# Side-chain swaps in a nanobody directed at a HIT family protein

The surface that the nanobody covered on its target, a HIT family protein, consisted of an exposed β-strand and the helical face beside it. Hydrophobic side chains lay between the two, with a lysine and a pair of glutamates toward one end. All structures and effects described here came from computation, and none was measured in an experiment.

Target sequence: MGQLPRGPGHLNIVPKRHVESYIDLTTHENTELHTLSIQASRVLADRFHPDGYTIGINEGRAAGRTIDHLHLHLIPRHQGDVPDPRGGIRHVLPGPSPDKWLS

Starting nanobody: QVQLQESGGGLVQPGGSLRLSCAASGRTDLFPRESWFRQAPGKEREFVAVASRDGDFAFYADSVQGRFTVSRDDAKNTVYLQMNSLKPEDTAVYYCAIRVKLDDGQVKTYWGQGTQVTVSA

A model of the two together, with the target as the first chain:
């Protein structure tokens, strides 16, 4: 099992109100989004038994967003789904190798 | 007992649109949340979309994000799936499902019969 699970476990949580930026959510919407992400993670745990999660928002086109509407990515992760997962989200920009951080 | 009836499937060209409906009847006063799934030939059934219980958010599989929109009409006990910018890989039987807590505390999932969506050039 070395391939990233595609489609069935990767979820997007999306406000129905048109909101482009995370900072434009109301306080109520922010609280609800946090609660929903926790609940969704529990559902994914039961369904897919992931070894972990990557959770994030691509804010703006410079961060890779293709649709100008806020969506929170919830990505179940499994051991071996990428060759070297160390560093995680920090690798979206080129930088020092994870091995240098640990040395 | 809960009965679910999907409708609105069909044959469309790539880039086209369809709107699926899922009407629920029977003992729908049990706390159900109708969700959409699909199954292509030879593949596992996969989650597509569901609206949050409070209605401020929706959940989407990444493969359909930005193209599909789920909505509810609570007065009609009906859930809709608006599918835009359809691609050949969206070809599947689409099912709606509802999870109902039975009198003995068990949770049962009811499935509709499905509606075929075919996207072909």
């Amino acid at each position: 099992m070395g391939q990233l699970p595609r489609g069935p476990g990767h979820l997007n949580i999306v406000p129905k109100r048109h909101v482009e930026s995370y900072i434009d959510l109301t306080t109520h919407e922010n609280t609800e989004l946090h609660t929903l992400s926790i609940q969704a993670s529990r559902v994914l745990a039961d369904r897919f038994h992931p070894d972990g999660y990557t959770i994030g928002i691509n804010e703006g086109r410079a961060a890779g967003r293709t649709i100008d509407h806020l969506h929170l990515h919830l990505i179940p992760r499994h051991q071996g789904d990428v060759p070297d997962p160390r560093g995680g989200i920090r690798h979206v920009l080129p930088g020092p190798s994870p091995d240098k951080w640990l040395s | 007992q809960v009965q679910l009836q999907e409708s609105g499937g069909g044959l469309v060209q790539p880039g086209g649109s369809l709107r699926l409906s899922c009407a629920a009847s029977g003992r729908t006063d049990l706390f159900p949340r109708e969700s959409w799934f699909r199954q292509a030939p030879g593949k596992e059934r996969e989650f597509v979309a569901v609206a949050s219980r409070d209605g401020d958010f929706a959940f989407y599989a990444d493969s359909v994000q930005g193209r599909f929109t789920v909505s509810r009409d609570d007065a009609k006990n009906t859930v809709y799936l608006q599918m835009n910018s359809l691609k050949p890989e969206d070809t599947a039987v689409y099912y709606c499902a509802i999870r109902v807590k039975l009198d003995d505390g068990q949770v049962k999932t009811y499935w509709g019969q499905g509606t075929q969506v075919t996207v072909s050039a």

Residues are numbered sequentially along each chain, not by an antibody scheme. The starting nanobody lay along the target's strand, Leu11 to Pro15, using its second complementarity-determining region (CDR2) and the adjoining framework. Binder residues Asp56, Ala58, Tyr60 and Asp62 made backbone-to-backbone hydrogen bonds with target residues Lys16, Val14, Asn12 and His10, respectively. Each step was made on the best design so far and compared with it.

## Ala58Tyr/Phe59Trp

In the Ala58Tyr/Phe59Trp variant, recognition of the target was predicted to be far poorer. In CDR2, Ala58 had bonded to the target's Val14 backbone, while Phe59 had rested against Ile13, Leu36 and Ala40. The variant could not be placed reliably on the target. Both swaps added bulk and may have crowded the paired strands, but their effects could not be separated.

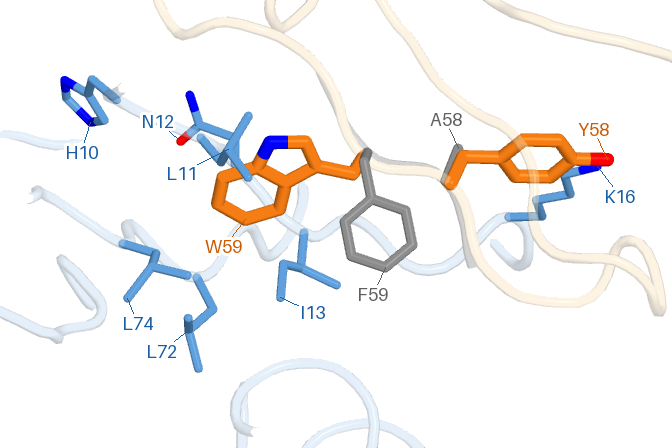
Ala58Tyr/Phe59Trp overlaid on the earlier pose, with old side chains gray, new ones orange and target residues, including Leu11, Asn12 and Ile13, blue. These views use one predicted model apiece and draw its polar contacts as dashes; the description keeps to bonds found in a majority of the models.

## Asp56Ser/Ala58Val

Following Asp56Ser/Ala58Val, the target was expected to be bound far more weakly than by the starting design. The binder's Asp56 had sat close to the like charge of the target's Glu32, which serine should have relieved, and valine generally suits a strand. Yet no dependable binding mode emerged, a result the old contacts did not explain.

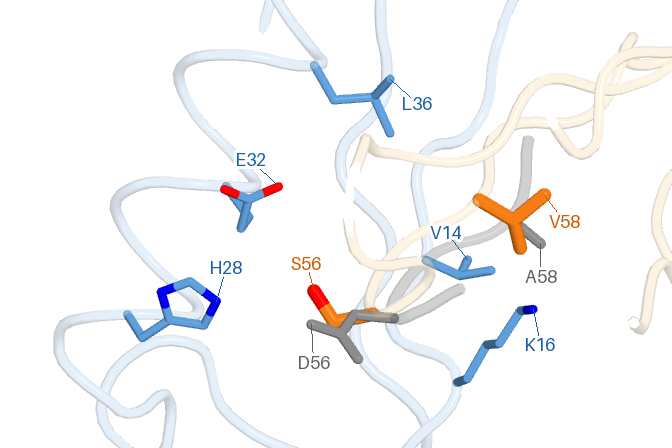
Asp56Ser/Ala58Val near target residues Val14, Lys16 and Glu32.

## Gly55Ser

Carrying Gly55Ser, the nanobody was modelled to bind better than the starting design. Gly55, in CDR2, had only grazed the target's Lys16. Serine made a backbone hydrogen bond with that residue and another hydrogen bond to Glu32. A small, neutral donor probably suited this spot because it could engage the carboxylate without adding negative charge. The variant became the best design so far.

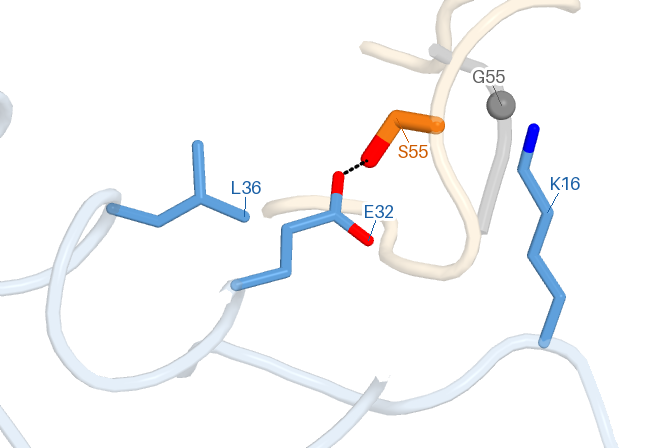
Gly55Ser with target residues Lys16, Glu32 and Leu36.

## Asp56Thr/Gly105Asp/Val107Ser

In the Asp56Thr/Gly105Asp/Val107Ser variant, predicted recognition was far poorer than in the Ser55 design. Asp56 had made backbone hydrogen bonds with the target's Lys16 and Glu32, despite lying near the negative charges of Glu29 and Glu32. The other two positions, in CDR3, had no lasting contact with the target. The variant found no convincing position, and either branching at residue 56 or an indirect effect of CDR3 could have been responsible.

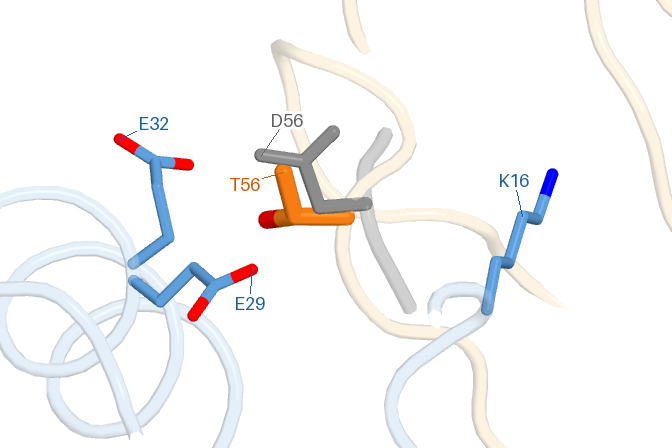
Asp56Thr beside target residues Lys16, Glu29 and Glu32.

## Phe57Thr

Following Phe57Thr, the target was predicted to be bound far less well. The binder's Phe57 had bridged the two halves of the site, touching Ile13, Val14 and Pro15 on the strand and Glu29, Glu32, Leu33 and Leu36 on the helical face. With threonine, the modelled complex was no longer well defined. This single swap suggested that a small, partly polar side chain could not fill the space occupied by the ring.

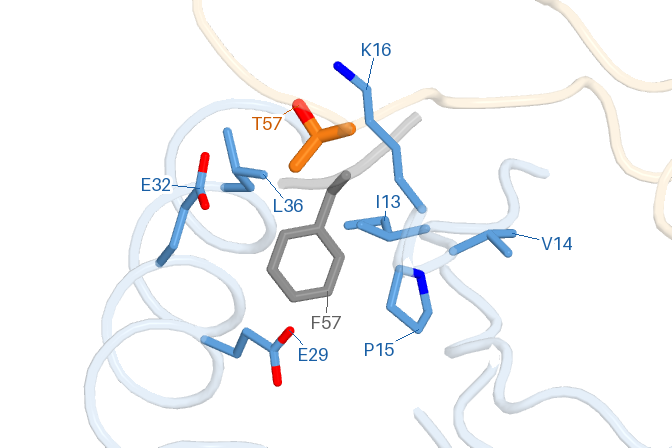
Phe57Thr overlaid on the earlier pose, among target residues Ile13, Pro15, Glu32 and Leu36.

## Ser52Met/Ser55Arg

Carrying Ser52Met/Ser55Arg, the nanobody was computed to bind about as well as the best design so far. Both CDR2 positions kept their backbone hydrogen bonds with the target's Lys16. Met52 gained packing against Leu36, while Arg55 lay along Glu32 and replaced the serine's hydrogen bond with a salt bridge. The cost of ordering two long, flexible side chains may have offset these gains. The two serines were retained.

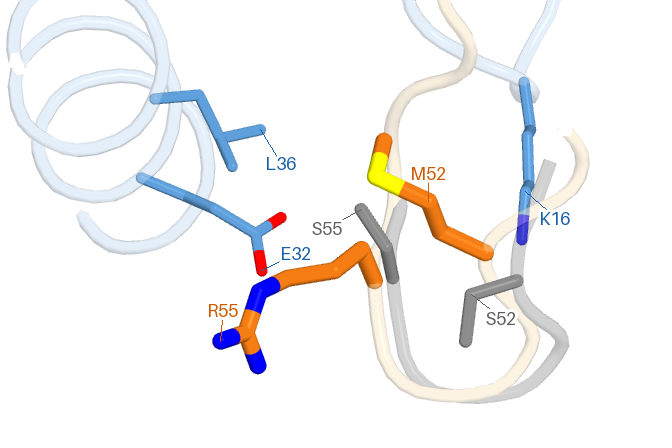
Ser52Met/Ser55Arg with target residues Lys16, Glu32 and Leu36.

## Ser55Glu

In the Ser55Glu variant, modelled recognition was poorer. Glutamate formed a salt bridge with the target's Lys16 but gave up both of the serine's hydrogen bonds. Elsewhere in the binder, Ser52 lost its bond with Lys16, and Asp54 came close to the like charge of Glu32. Asp56 lost its bond with Glu32, moved away from Glu29 and gained a bond to His28. A further acid apparently unsettled an already acidic loop facing target glutamates, and the salt bridge did not compensate.

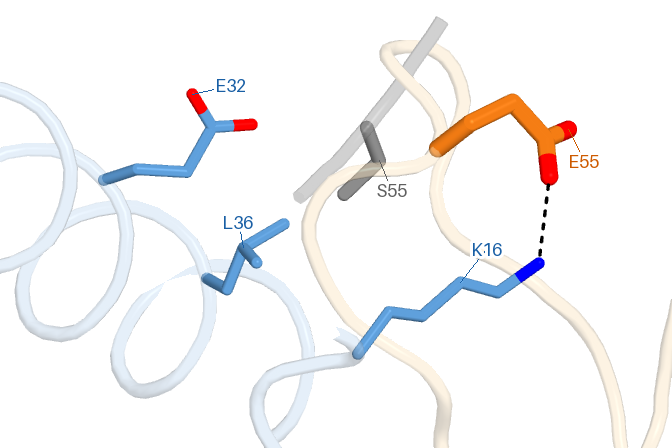
Ser55Glu with target residues Lys16, Glu32 and Leu36.

## Phe57Lys/Phe59Val

Following Phe57Lys/Phe59Val, the target was expected to be bound far more weakly, and the nanobody had no clear placement. Both phenylalanines had packed against the target's Ile13 and Leu36. Lysine might in principle have reached the nearby glutamates, but it put a charge into a largely hydrophobic site, while valine shortened the neighbouring contact. Either change could have undermined the packing.

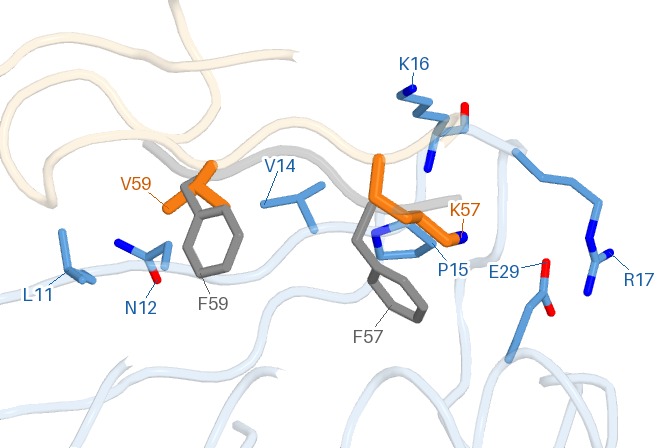
Phe57Lys/Phe59Val overlaid on the earlier pose, near target residues Leu11, Val14, Pro15 and Glu29.

## Arg53Tyr/Asp56Gln/Phe59Asn

Carrying Arg53Tyr/Asp56Gln/Phe59Asn, the nanobody was predicted to bind far worse, with no trustworthy model of the complex. Arg53, in CDR2, had only brushed the target's Lys16, and glutamine removed an unfavourable charge at position 56. Exchanging Phe59 for a polar amide beside the target's Ile13 and Leu36 was a plausible cause, although it was not isolated.

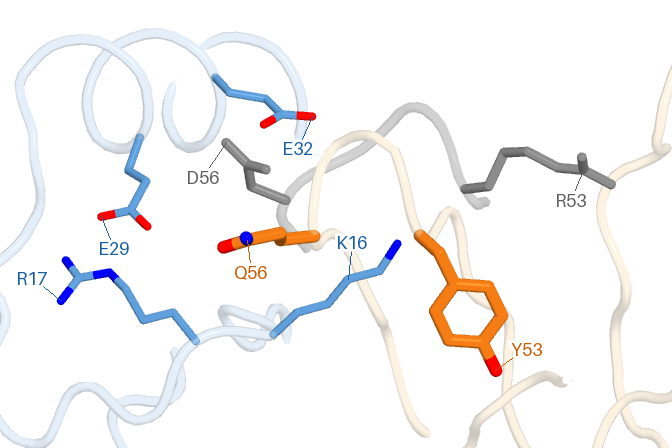
Arg53Tyr and Asp56Gln overlaid on the earlier pose, near target residues Lys16, Arg17, Glu29 and Glu32.

## Phe57Gly/Phe59Leu

In the Phe57Gly/Phe59Leu variant, computed recognition was far poorer, and the binder's position was uncertain. Leucine kept position 59 hydrophobic, but glycine left no side chain to span the target's strand and helical face. The likely cavity at position 57 may have been enough to account for the loss, so little was learned about Leu59.

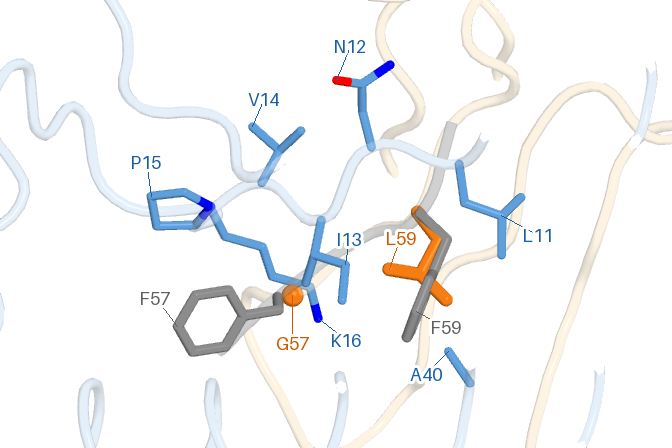
Phe57Gly/Phe59Leu overlaid on the earlier pose, near target residues Ile13, Val14, Pro15 and Ala40.

## Ser52Thr/Phe57Asp/Phe59Tyr

Following Ser52Thr/Phe57Asp/Phe59Tyr, predicted binding fell far below that of the best design so far, and no reliable arrangement was found. The swaps at binder positions 52 and 59 were chemically conservative. Aspartate at 57, however, replaced a ring with a negative charge close to the target's Leu33, Leu36, Glu29 and Glu32. Lost packing and repulsion were both possible contributors.

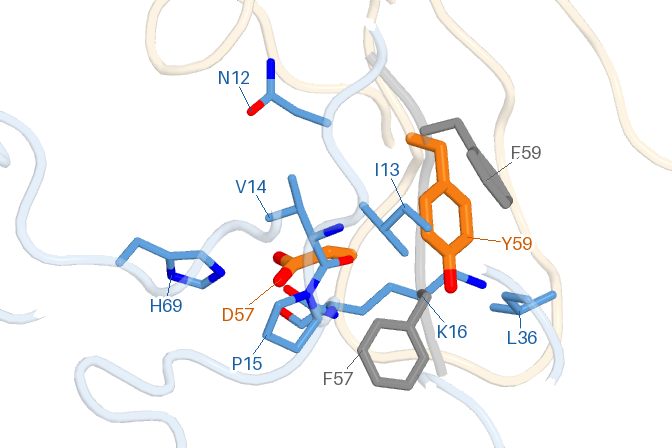
Phe57Asp and Phe59Tyr overlaid on the earlier pose, near target residues Ile13, Pro15 and Leu36.

## Phe57Val

Carrying Phe57Val, the nanobody was expected to bind far worse, and it again lacked a well-defined position. Valine resembles threonine in shape but has no hydroxyl, so polarity alone could not explain the earlier loss. A short, branched side chain probably could not reach both the target's Pro15 and its Leu33 and Leu36.

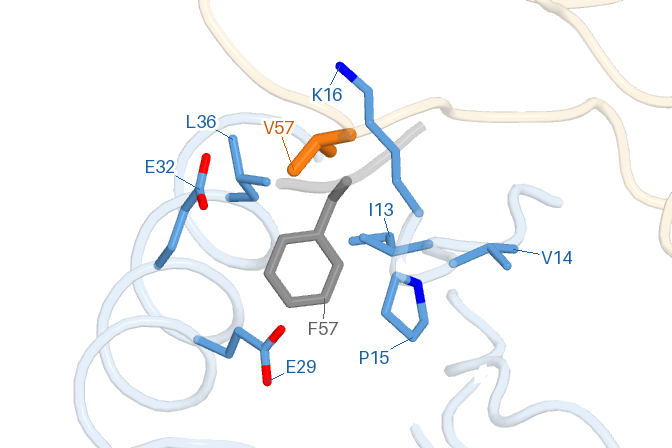
Phe57Val overlaid on the earlier pose, among target residues Ile13, Pro15, Glu32 and Leu36.

## Phe57Leu

In the Phe57Leu variant, recognition was again predicted to be far poorer. Leucine is hydrophobic and closer to phenylalanine in size, yet it too gave no dependable complex. The groove between the target's strand and helical face seemed to need the breadth and flatness of the ring as well as its hydrophobicity.

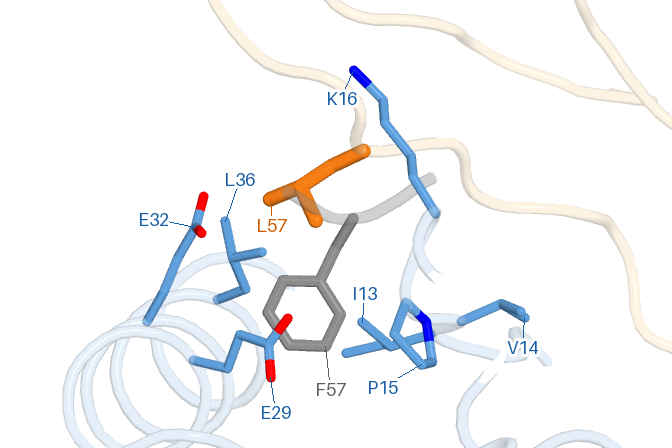
Phe57Leu overlaid on the earlier pose, among target residues Ile13, Pro15, Glu32 and Leu36.

## Ser55Asn/Phe57Met/Phe59Tyr

Following Ser55Asn/Phe57Met/Phe59Tyr, the target was modelled to be bound far less well, with the binding mode unresolved. Asparagine could still have donated a hydrogen bond to the target's Glu32, and tyrosine kept a ring at position 59. Flexible methionine was probably a poor substitute for Phe57, in line with the single swaps there, though the other changes may have contributed.

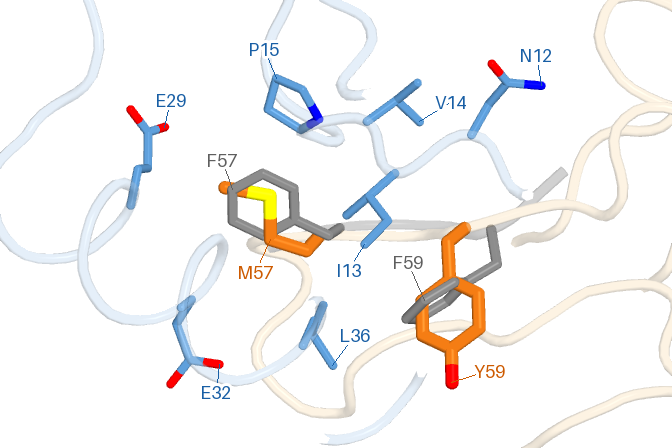
Phe57Met and Phe59Tyr with target residues Ile13, Pro15, Glu32 and Leu36.

## Arg53Ser/Asp56Phe/Phe57Leu

Carrying Arg53Ser/Asp56Phe/Phe57Leu, the nanobody was computed to bind worse than the best design so far, although it kept a defined position. Ser53, like the arginine, scarcely met the target's Lys16. Leu57 touched Ile13, Pro15, Leu33 and Leu36 but lost the ring's contacts with Val14, Glu29 and Glu32. Phe56 kept the backbone bond with Lys16 and packed against Pro15, Glu29 and Glu32. By covering some of the vacated surface and removing an acid, it may have made the loss milder than with Phe57Leu alone.

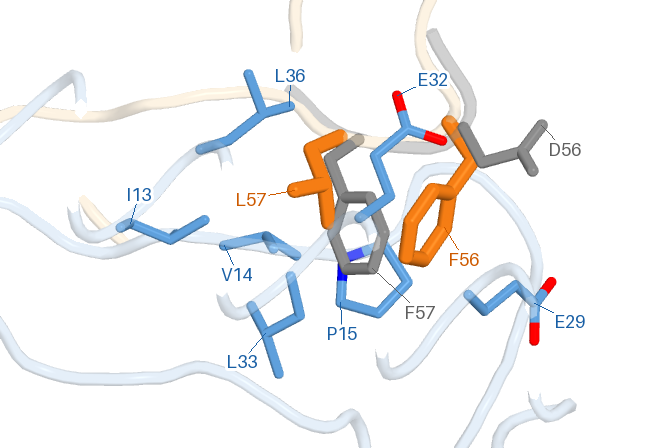
Asp56Phe and Phe57Leu with target residues Pro15, Glu29, Glu32, Leu33 and Leu36.

## Arg53Glu/Asp54Gly/Ala58Val

In the Arg53Glu/Asp54Gly/Ala58Val variant, predicted recognition was better. Val58 kept the backbone bond with the target's Val14 and added packing against Lys16. Glu53 remained at the margin of Lys16, and Gly54 lightly touched Glu32, where the aspartate had made no steady contact. The added packing and the removal of an acid near Glu32 were both plausible benefits, but no swap could be credited alone. Ala58Val had earlier accompanied a large predicted loss, so its surroundings apparently mattered. This variant became the best design so far.

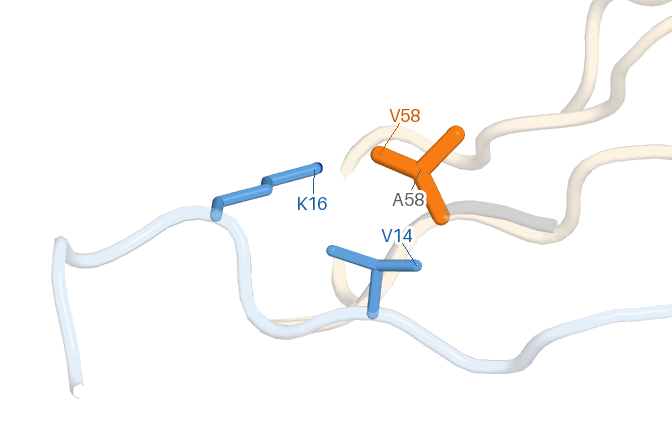
Ala58Val with target residues Val14 and Lys16.

## Ser52Pro/Asp56Ser

Following Ser52Pro/Asp56Ser, the target was expected to be bound better still, and both swaps were kept. Pro52 gave up the serine's backbone bond with the target's Lys16 but may have stiffened the loop. Ser56 preserved the backbone bonds with Lys16 and Glu32, added a hydrogen bond to Glu32, and removed the like charge near Glu29 and Glu32. The two contributions were not separated. Ser56 and Val58 had fared very poorly together in the starting design, which suggested that they depended on the remodelling of positions 52 to 55.

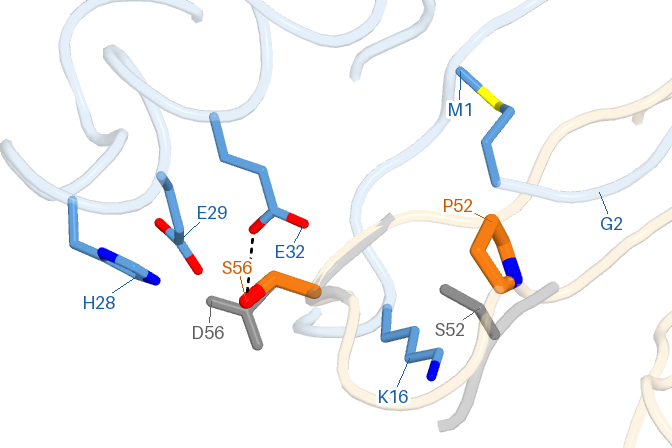
Ser52Pro/Asp56Ser near target residues Lys16, His28, Glu29 and Glu32.

## The resulting design and the preferences of the target

The best design overall carried Ser52Pro/Arg53Glu/Asp54Gly/Gly55Ser/Asp56Ser/Ala58Val. It was predicted to bind far better than the starting nanobody, with moderate confidence in the modelled interface.

Final nanobody: QVQLQESGGGLVQPGGSLRLSCAASGRTDLFPRESWFRQAPGKEREFVAVAPEGSSFVFYADSVQGRFTVSRDDAKNTVYLQMNSLKPEDTAVYYCAIRVKLDDGQVKTYWGQGTQVTVSA

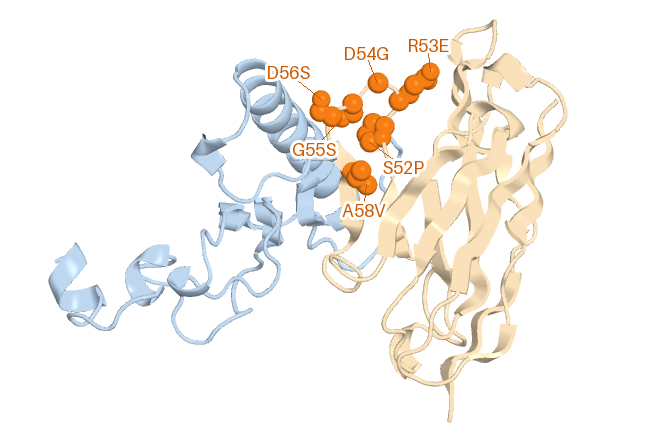
The final complex, with the target pale blue, the binder pale orange and side chains that differ from the start shown as orange spheres.

The predictions favoured a binder that paired its backbone with the target from His10 to Lys16, through positions 56, 58, 60 and 62, and set Phe57 between the strand and the helical face. Every replacement of Phe57 fared worse. Phe59, against the target's Ile13 and Leu36, was also best left in place, although it was never swapped alone. The framework contacts of Tyr60, Asp62 and Gln65 persisted but were not varied.

Around the target's Glu32, the predictions favoured small, neutral hydrogen-bond donors: serine at binder position 55 and, in the remodelled loop, at 56. Valine at 58, against the target's Lys16, suited that same loop. They argued against acids at 55 and probably at 54 and 56, against enlarging 58 and 59 together, and above all against giving up the aromatic ring at 57.